Biochemist: The target is a bacterial noncanonical pyrimidine nucleotidase of the YjjG family, and the binder is a nanobody.

Target sequence: MRKAILFDLDDTLLDFHRSERDAIKKTLSSFGINADDTMMEYYSRVNDSQWKLLEKGELTRDQVLTRRFEIFYAGIGKPGIDPDETWRRYEHNLSESWYYIGGAEELLSEMCRDYELYIVSNGTASVQDGRIAASGIGKYFKDIFISQRIGFNKPDKRFFDAVFERLDGLARSEALIIGDSLSSDIKGGKNAGIATLWYNPHNGRADGDIQPDYEVTSLDMIPVVAEMFFDGKSE

Starting nanobody: QVQLAESGGGLVQPGGSLRLSCSASGGSVRIYNMGWYRQAPGKQRELVASIYMRSPRYTNYADSVKGRFTISRDNVEKRVYLEMNNLKPEDTAVYYCNALAVKANYWGQGTQVTVSS

The two are predicted to dock like this:
């Protein structure tokens, strides 16, 4: 019996929110704008809203890249700044920024001895490739699946169909997805027929339609839940 | 059947210390996690601390006890300890040992901890 774990990257293993803030601050500075905390938080809400529309199939990735800056600039009274030049600089800056979620690297260094580890991430391939290379996180994983390369996004079942096609011989019952996003990771796992572990460090409430199989509020609980899940499958 | 034997509760002044102990006995049921929960009158039972039995460096603490309480495990026996330092009146509760298996949670009978001047 194989034991495979599909890890979400952003806000599960790498601190995306922190990298997002660094990248937007640097990007806006290159256009002469000194971003304060309120402005960076506004960008974060706009960015999240656009990726959520992509998850629902309402936007393409190219639309997300441009639209977030159109909306953002309108909201801060700077509609003359080119959103396409902005997202190119932003994605470059983002690709160079990485911070581990506290305890994540140590967790991975131990879990990779007992489990087949895989990254499953929505995003731009060049951004995630850059962050994975710079952080060194890739050394713990057998393979890395990024939605731009796959051609579908989480929570679409077809993203996972492509993943399992590449993982030759891995049964859906032999896999556990771990992530922080109900609408992407947990819904995606449910759509794909794989067990789900919700990483919920902020004590959010599960949506009535999206119920994870397991829930933890600390990365430190992941090893015990994973062992129990896989032992339960082999018994 | 797993049986949990608790000890170490009692009455202590604010700022004092107590050490709780819990041992698991019986059966061949694999125990994955052990720890302590507490319940004050009129409140829900809440996690205090837990430790992963396979790899004891993996611990989990309630925010309210971080830096004051330490959970540890005996390497030879299925026994866990809760070192409780700098105790506060809000730590007053019945403390329950918990052991987690695949298909069951096991609970001790509870031990009273009272922090009062």
């Amino acid at each position: 019996m194989r034991k495979a774990i599909l890890f979400d990257l952003d806000d599960t293993l790498l601190d995306f929110h922190r990298s997002e803030r660094d990248a937007i601050k640097k990007t806006l500075s290159s256009f002469g704008i000194n971003a304060d905390d309120t402005m960076m938080e506004y960008y974060s809400r706009v960015n999240d809203s656009q990726w959520k529309l992509l998850e629902k199939g309402e936007l393409t990735r190219d639309q997300v890249l441009t639209r977030r800056f159109e909306i953002f600039y309108a909201g801060i009274g700077k509609p003359g700044i080119d959103p396409d030049e902005t997202w190119r600089r932003y994605e470059h800056n983002l690709s160079e920024s990485w911070y581990y979620i506290g305890g994540a690297e140590e967790l991975l260094s131990e879990m990779c001895r007992d489990y087949e580890l895989y990254i499953v991430s929505n995003g731009t391939a060049s951004v995630q490739d850059g962050r994975i290379a710079a952080s060194g996180i890739g050394k713990y994983f057998k393979d890395i699946f990024i939605s731009q390369r796959i051609g579908f996004n989480k929570p679409d079942k077809r993203f996972f169909d492509a993943v399992f096609e590449r993982l030759d011989g891995l049964a859906r019952s032999e896999a556990l997805i771990i992530g922080d996003s109900l609408s992407s990771d947990i819904k995606g796992g449910k759509n794909a027929g794989i067990a789900t572990l919700w990483y919920n460090p902020h004590n959010g409430r599960a949506d009535g339609d999206i119920q994870p199989d397991y829930e933890v509020t600390s990365l430190d609980m992941i090893p015990v839940v994973a062992e129990m899940f896989f032992d339960g499958k082999s018994e | 059947q797993v049986q949990l034997a608790e000890s170490g509760g009692g009455l202590v002044q604010p700022g004092g210390s107590l050490r709780l102990s819990c041992s698991a006995s019986g059966g061949s049921v694999r125990i994955y996690n052990m720890g302590w929960y507490r319940q004050a009158p009129g409140k829900q039972r809440e996690l205090v601390a837990s430790i992963y039995m396979r790899s004891p460096r993996y611990t989990n603490y309630a925010d309210s006890v971080k830096g004051r309480f330490t959970i540890s495990r005996d390497n030879v026996e299925k026994r866990v300890y809760l070192e409780m330092n700098n105790l506060k009146p809000e730590d007053t509760a019945v403390y329950y040992c918990n052991a987690l298996a695949v298909k069951a949670n096991y609970w001790g009978q509870g031990t009273q901890v009272t922090v009062s001047s």

Where does the nanobody sit?

Structural biologist: On a mostly helical surface, where target Leu107, Met221, Pro223, Val224 and Met228 lie among acidic residues, including Glu110, Asp114, Glu227 and Asp231. Numbering is sequential along each chain, not by an antibody scheme. Every structure and binding effect here is computed rather than measured.

Biochemist: We open with nanobody Arg30 to Lys and Ser50 to Thr. Arg30, in CDR1, forms salt bridges with target Glu227 and Asp231; Ser50, in CDR2, grazes Met221. Is the variant tighter or looser?

Structural biologist: Far looser, by prediction, with no reliable placement on the target. Lysine keeps the charge, while threonine adds a branch that may not fit, but this round cannot separate them.

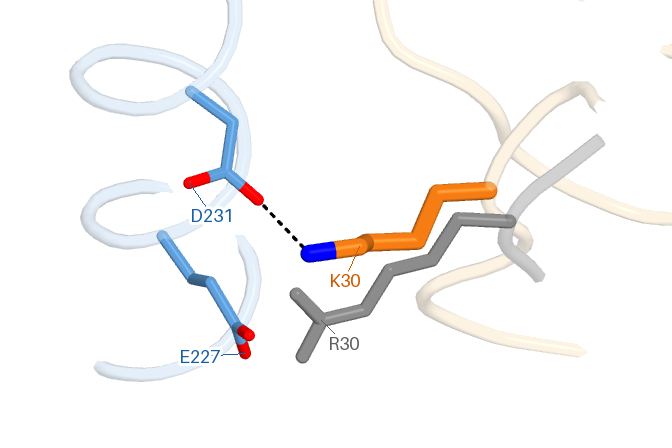
Arg30 to Lys beside target Glu227 and Asp231, with the old side chain gray, the new one orange and target residues blue. Throughout, dashed lines are the polar contacts of just the one model drawn; the text counts only contacts that most of the models share.

Biochemist: What happens with Arg54 to Tyr and Leu100 to Met? Arg54, in CDR2, pairs with target Asp114 and Glu227, and Leu100, in CDR3, rests against Met228.

Structural biologist: Predicted binding gets much weaker, and the pose is uncertain. Tyrosine cannot replace a positive charge between acids, which is a plausible cause, though the more flexible methionine may contribute.

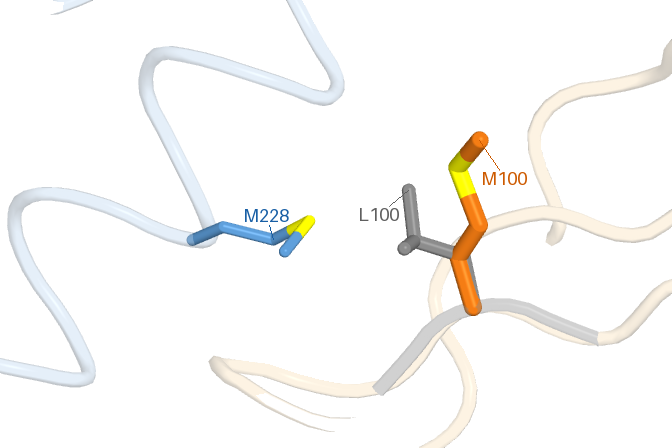
Leu100 to Met near target Met228, overlaid on the earlier pose.

Biochemist: Would Arg30 to Gln with Tyr32 to Phe make a stronger or weaker candidate? Beside Arg30's salt bridges, CDR1's Tyr32 lies against target Glu227, Met228 and Asp231, hydrogen-bonding to that aspartate.

Structural biologist: Much weaker, it seems, and the model settles on no arrangement. The pair removes both a charge and a hydroxyl directed at Asp231, and either loss could matter.

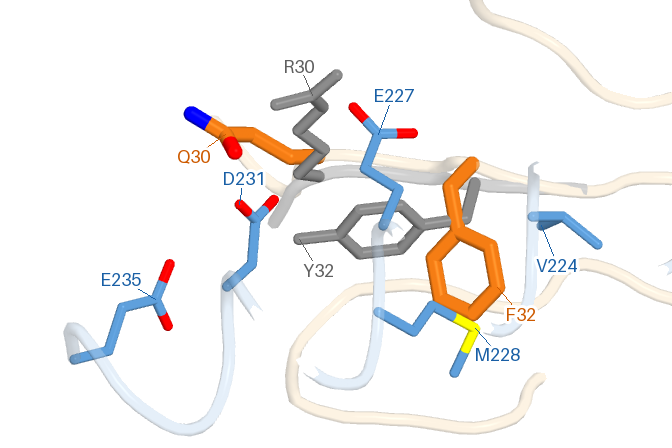
Tyr32 to Phe and Arg30 to Gln on the earlier pose, near target Glu227, Met228 and Asp231.

Biochemist: Take Ser50 to Arg with Tyr52 to Asn. Ser50 only skims the target, but CDR2's Tyr52 covers Pro223, Val224 and Glu227 and hydrogen-bonds to the glutamate. Tighter or looser?

Structural biologist: The prediction is far looser, without a dependable pose. Asparagine probably covers that patch poorly, and arginine may crowd a position held by a small residue.

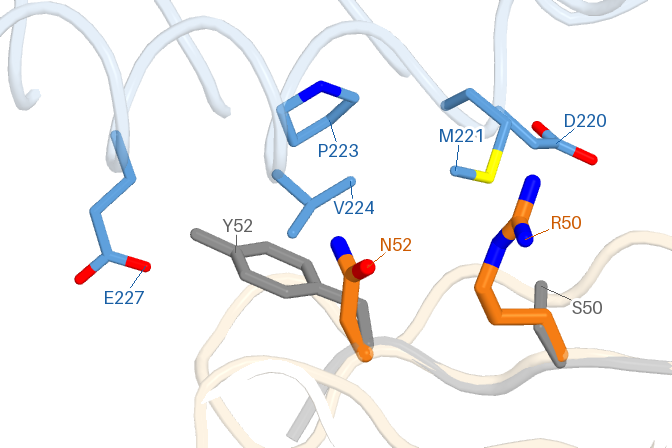
Tyr52 to Asn and Ser50 to Arg on the earlier pose, near target Met221, Pro223, Val224 and Glu227.

Biochemist: And if we go with Tyr52 to Met and Leu100 to Ala, changing the residues over target Pro223 and Val224, and over Met228?

Structural biologist: Modelled binding falls sharply, and no convincing complex emerges. Methionine lacks the ring and hydroxyl, and alanine has little reach, so both contacts may suffer.

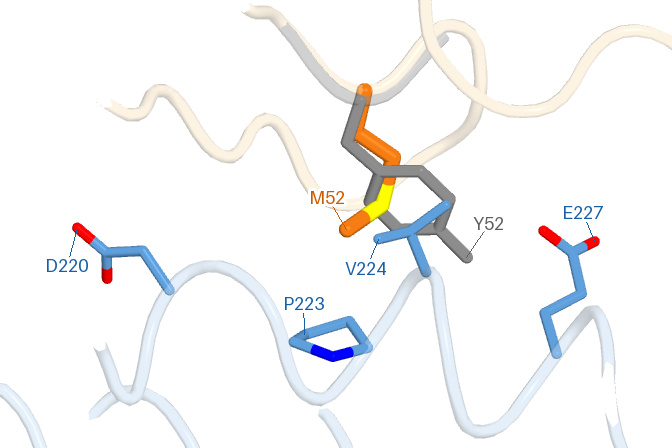
Tyr52 to Met on the earlier pose, near target Pro223, Val224 and Glu227.

Biochemist: How does Tyr52 to Leu with Thr59 to Gln fare as a candidate? That changes the same ring and a CDR2 residue that brushes target Asp220.

Structural biologist: It looks far weaker in the prediction, again with unreliable docking. I suspect a hydrophobic side chain alone cannot replace Tyr52, although each of these replacements comes with a second substitution.

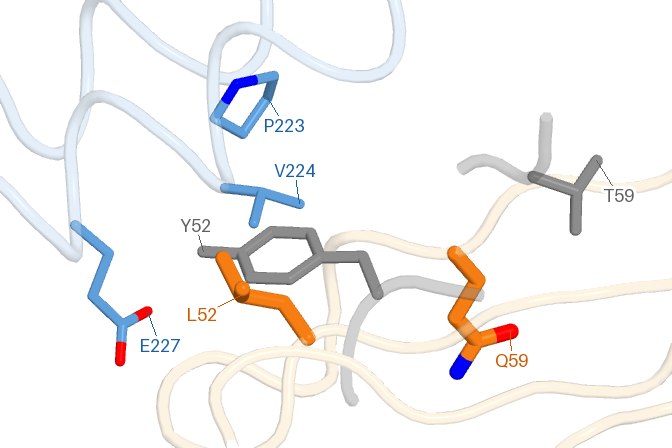
Tyr52 to Leu and Thr59 to Gln, with target Pro223, Val224 and Glu227.

Biochemist: Now Arg30 to Lys with Ala104 to Gly. Arg30 bridges target Glu227 and Asp231, while Ala104, in CDR3, has no lasting target contact. Tighter or looser?

Structural biologist: Tighter, as predicted, and this becomes the incumbent. Lys30 keeps the salt bridges, Gly104 makes no steady contact, and Tyr52 loses its packing against Glu227 but retains the hydrogen bond. Those contacts don't explain the gain. Since lysine works in this model, Thr50 becomes the likelier culprit in the opening round.

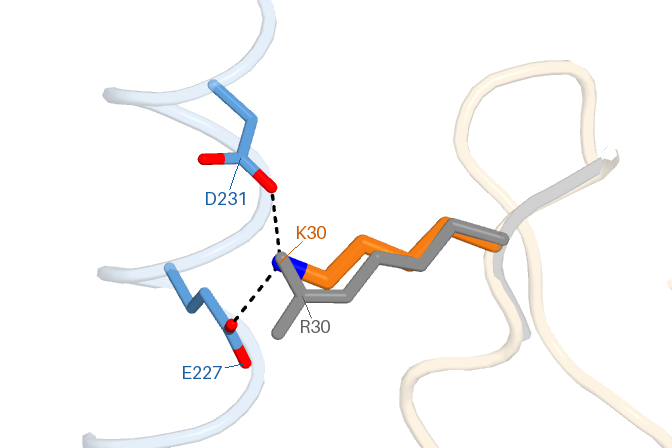
Arg30 to Lys beside target Glu227 and Asp231.

Biochemist: What do Ser55 to Ala and Arg57 to Glu do? Both CDR2 residues engage target Glu110, the serine by a hydrogen bond and the arginine by packing and a salt bridge.

Structural biologist: Computed binding drops far below the incumbent's, with no trustworthy pose. Alanine removes a donor and glutamate puts negative charge near an acid, so lost attraction and added repulsion may combine.

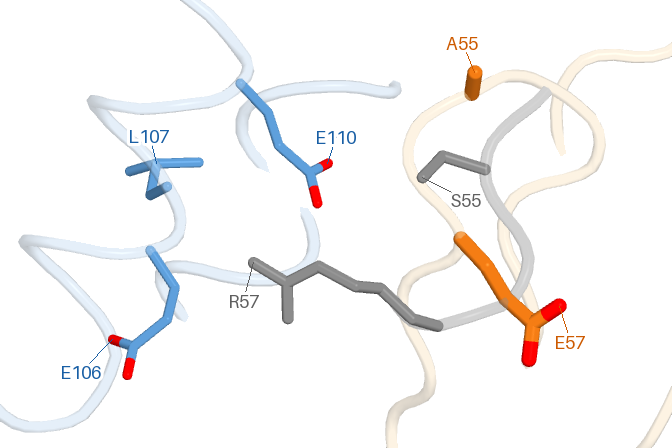
Arg57 to Glu and Ser55 to Ala on the earlier pose, near target Glu106, Leu107 and Glu110.

Biochemist: Is Tyr58 to Phe a stronger or weaker candidate? This CDR2 ring sits against target Leu107, Glu110, Asp220 and Pro223, and hydrogen-bonds to Glu110.

Structural biologist: Stronger, the model suggests, so we carry it forward. Phe58 keeps the packing without the hydrogen bond, and framework Asn60 picks up contact with target Met221. Perhaps the hydroxyl's bond does not repay the cost of taking it out of water.

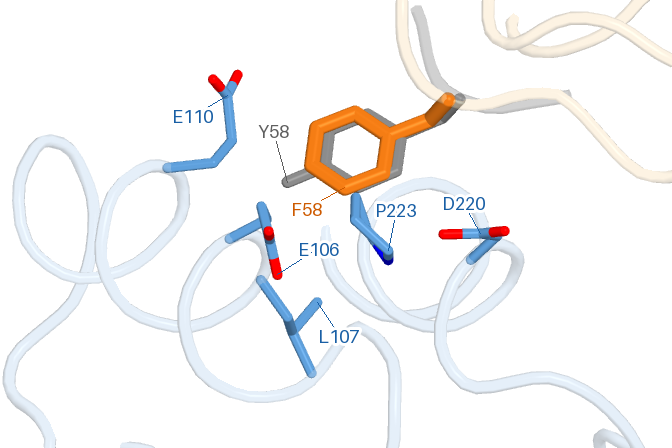
Tyr58 to Phe among target Glu106, Leu107, Glu110, Asp220 and Pro223.

Biochemist: Thr59 to Lys changes the residue that lightly touches target Asp220. Tighter or looser than the incumbent?

Structural biologist: Neither; predicted affinity is about the same, and Thr59 stays. The lysine is just as peripheral and forms no salt bridge. A nearby opposite charge apparently adds little unless the side chains meet.

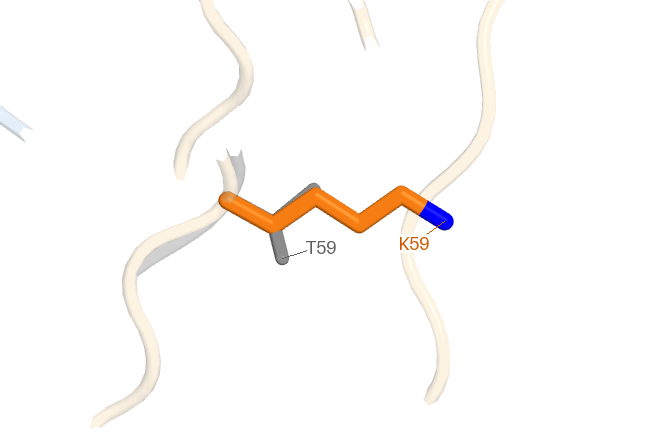
Thr59 to Lys, with no target residue close enough to be drawn.

Biochemist: What happens with Ala101 to Thr and Val102 to Leu? Both sit in CDR3 and just reach target Met228.

Structural biologist: Predicted binding improves, giving a new incumbent. Thr101 remains marginal, whereas Leu102 settles against Met228 and Asp231. Leucine's longer reach may fill a gap, though neither substitution is tested alone.

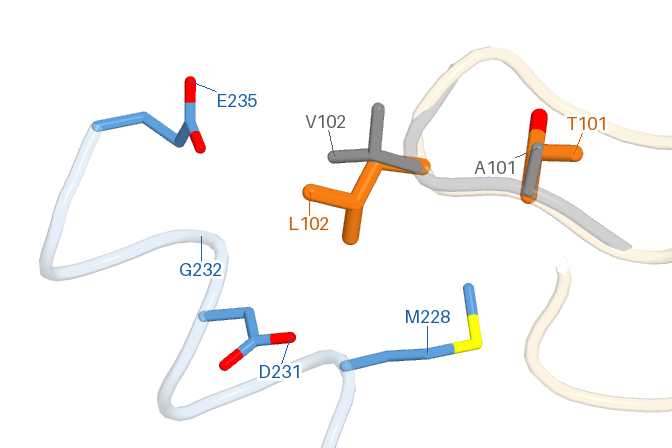
Val102 to Leu and Ala101 to Thr near target Met228, Asp231, Gly232 and Glu235.

Biochemist: Would Tyr32 to Lys with Phe58 to Met be stronger or weaker? Tyr32 lies along target Glu227, Met228 and Asp231; Phe58 now touches Glu106 as well as Leu107, Glu110, Asp220 and Pro223.

Structural biologist: Far weaker, it seems, with no credible modelled pose. Flexible chains replace both rings, and lysine's attraction to the acids probably cannot make up for the lost flat surfaces.

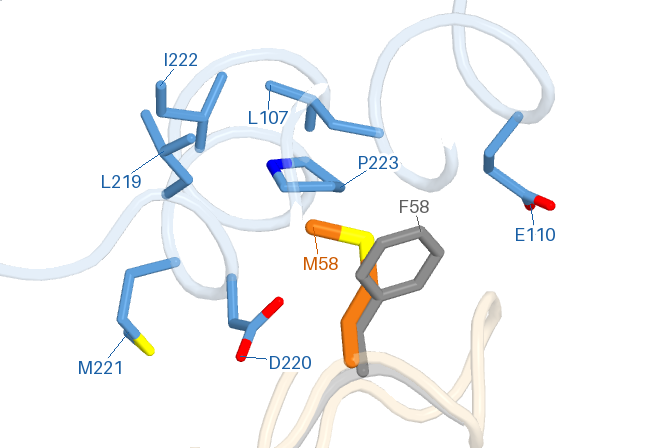
Phe58 to Met on the earlier pose, near target Leu107, Glu110, Asp220 and Pro223.

Biochemist: Consider Asn33 to Lys with Phe58 to Leu. Asn33, in CDR1, meets target Val224, and Phe58 spans the patch around Leu107 and Pro223. Tighter or looser?

Structural biologist: Expected binding is much looser, and the placement is doubtful. Lysine may force a long charged chain against valine, while leucine offers less surface than the ring. Either could be responsible.

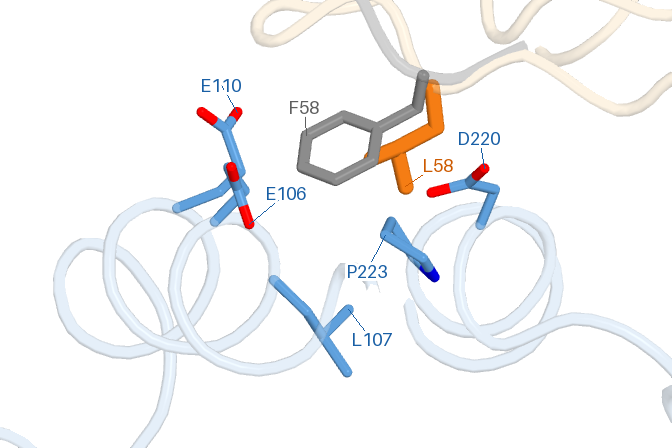
Phe58 to Leu on the earlier pose, among target Glu106, Leu107, Glu110, Asp220 and Pro223.

Biochemist: What about Tyr52 to Ala alone? The ring currently covers target Pro223 and Val224 and hydrogen-bonds to Glu227.

Structural biologist: Binding weakens greatly in the prediction. Ala52 only grazes Val224, and its neighbors rearrange: Asn33 trades target Val224 for Met221, Pro56 meets Glu110, and Ser55 and Arg57 lose their hydrogen bonds to Glu110 and Ser109, respectively. This isolates Tyr52's importance and suggests it also positions the surrounding loops.

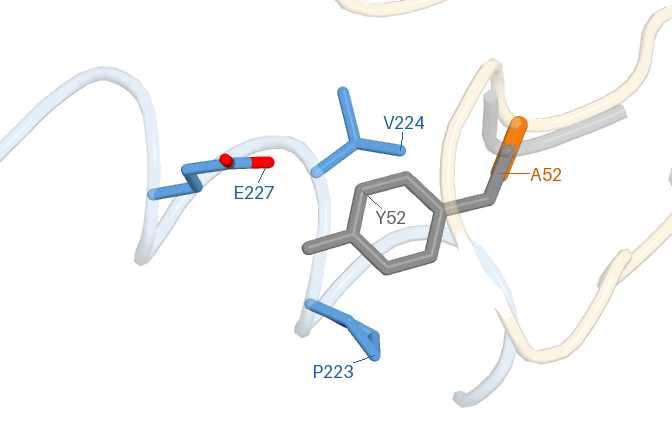
Tyr52 to Ala beside target Pro223, Val224 and Glu227.

Biochemist: Would Tyr32 to Trp with Asn33 to Arg make a stronger or weaker candidate? They contact the target's Glu227, Met228 and Asp231 patch and Val224, respectively.

Structural biologist: Much weaker, by the model, which cannot place it convincingly. Both side chains grow and Tyr32's hydroxyl disappears, so crowding or a lost hydrogen bond could explain it.

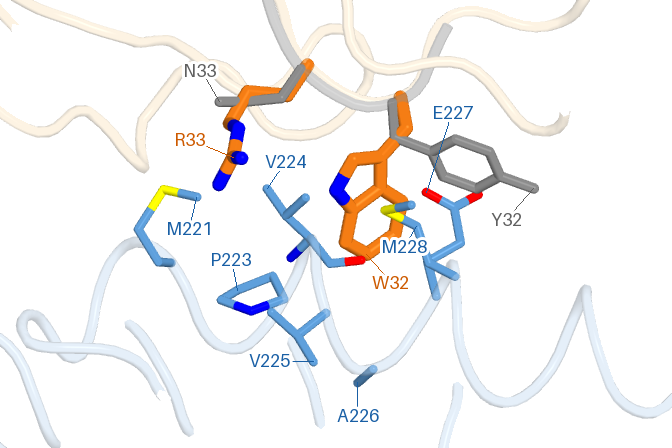
Tyr32 to Trp and Asn33 to Arg on the earlier pose, near target Val224, Glu227 and Met228.

Biochemist: Which design comes out best overall?

Structural biologist: The one carrying Arg30 to Lys, Tyr58 to Phe, Ala101 to Thr, Val102 to Leu and Ala104 to Gly. It is predicted to bind far better than the start, with a confidently modelled interface.

Final nanobody: QVQLAESGGGLVQPGGSLRLSCSASGGSVKIYNMGWYRQAPGKQRELVASIYMRSPRFTNYADSVKGRFTISRDNVEKRVYLEMNNLKPEDTAVYYCNALTLKGNYWGQGTQVTVSS

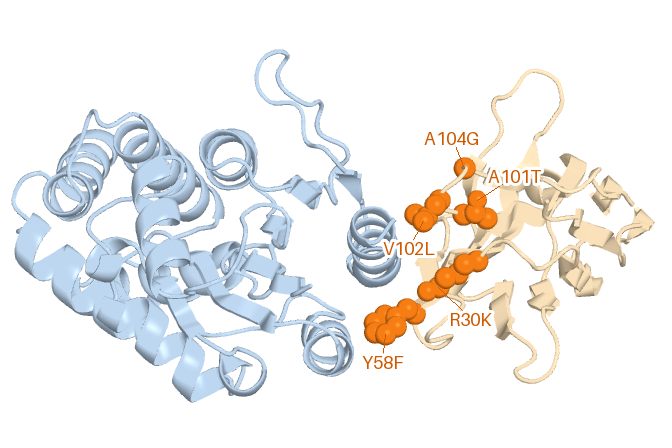
The final complex, with the target pale blue, the nanobody pale orange and side chains that differ from the start as orange spheres.

Biochemist: So what does this target want from a binder?

Structural biologist: The predictions favor rings and leucines over its hydrophobic surface, with positive charges reaching its acids. The clearest evidence supports nanobody Tyr52 over target Pro223 and Val224, hydrogen-bonding to Glu227, and phenylalanine at 58 against Leu107 and Pro223. Around target Met228, the favored design has Tyr32, Leu100 and Leu102. It pairs Lys30 with target Glu227 and Asp231, Arg54 with Asp114 and Glu227, and Arg57, helped by Ser55, with Glu110.

The predictions argue against shrinking Tyr52. Less certainly, because those substitutions come in pairs, they also disfavor replacing Tyr32, losing the ring at 58, removing or reversing the positive charges, and enlarging Asn33 or Ser50.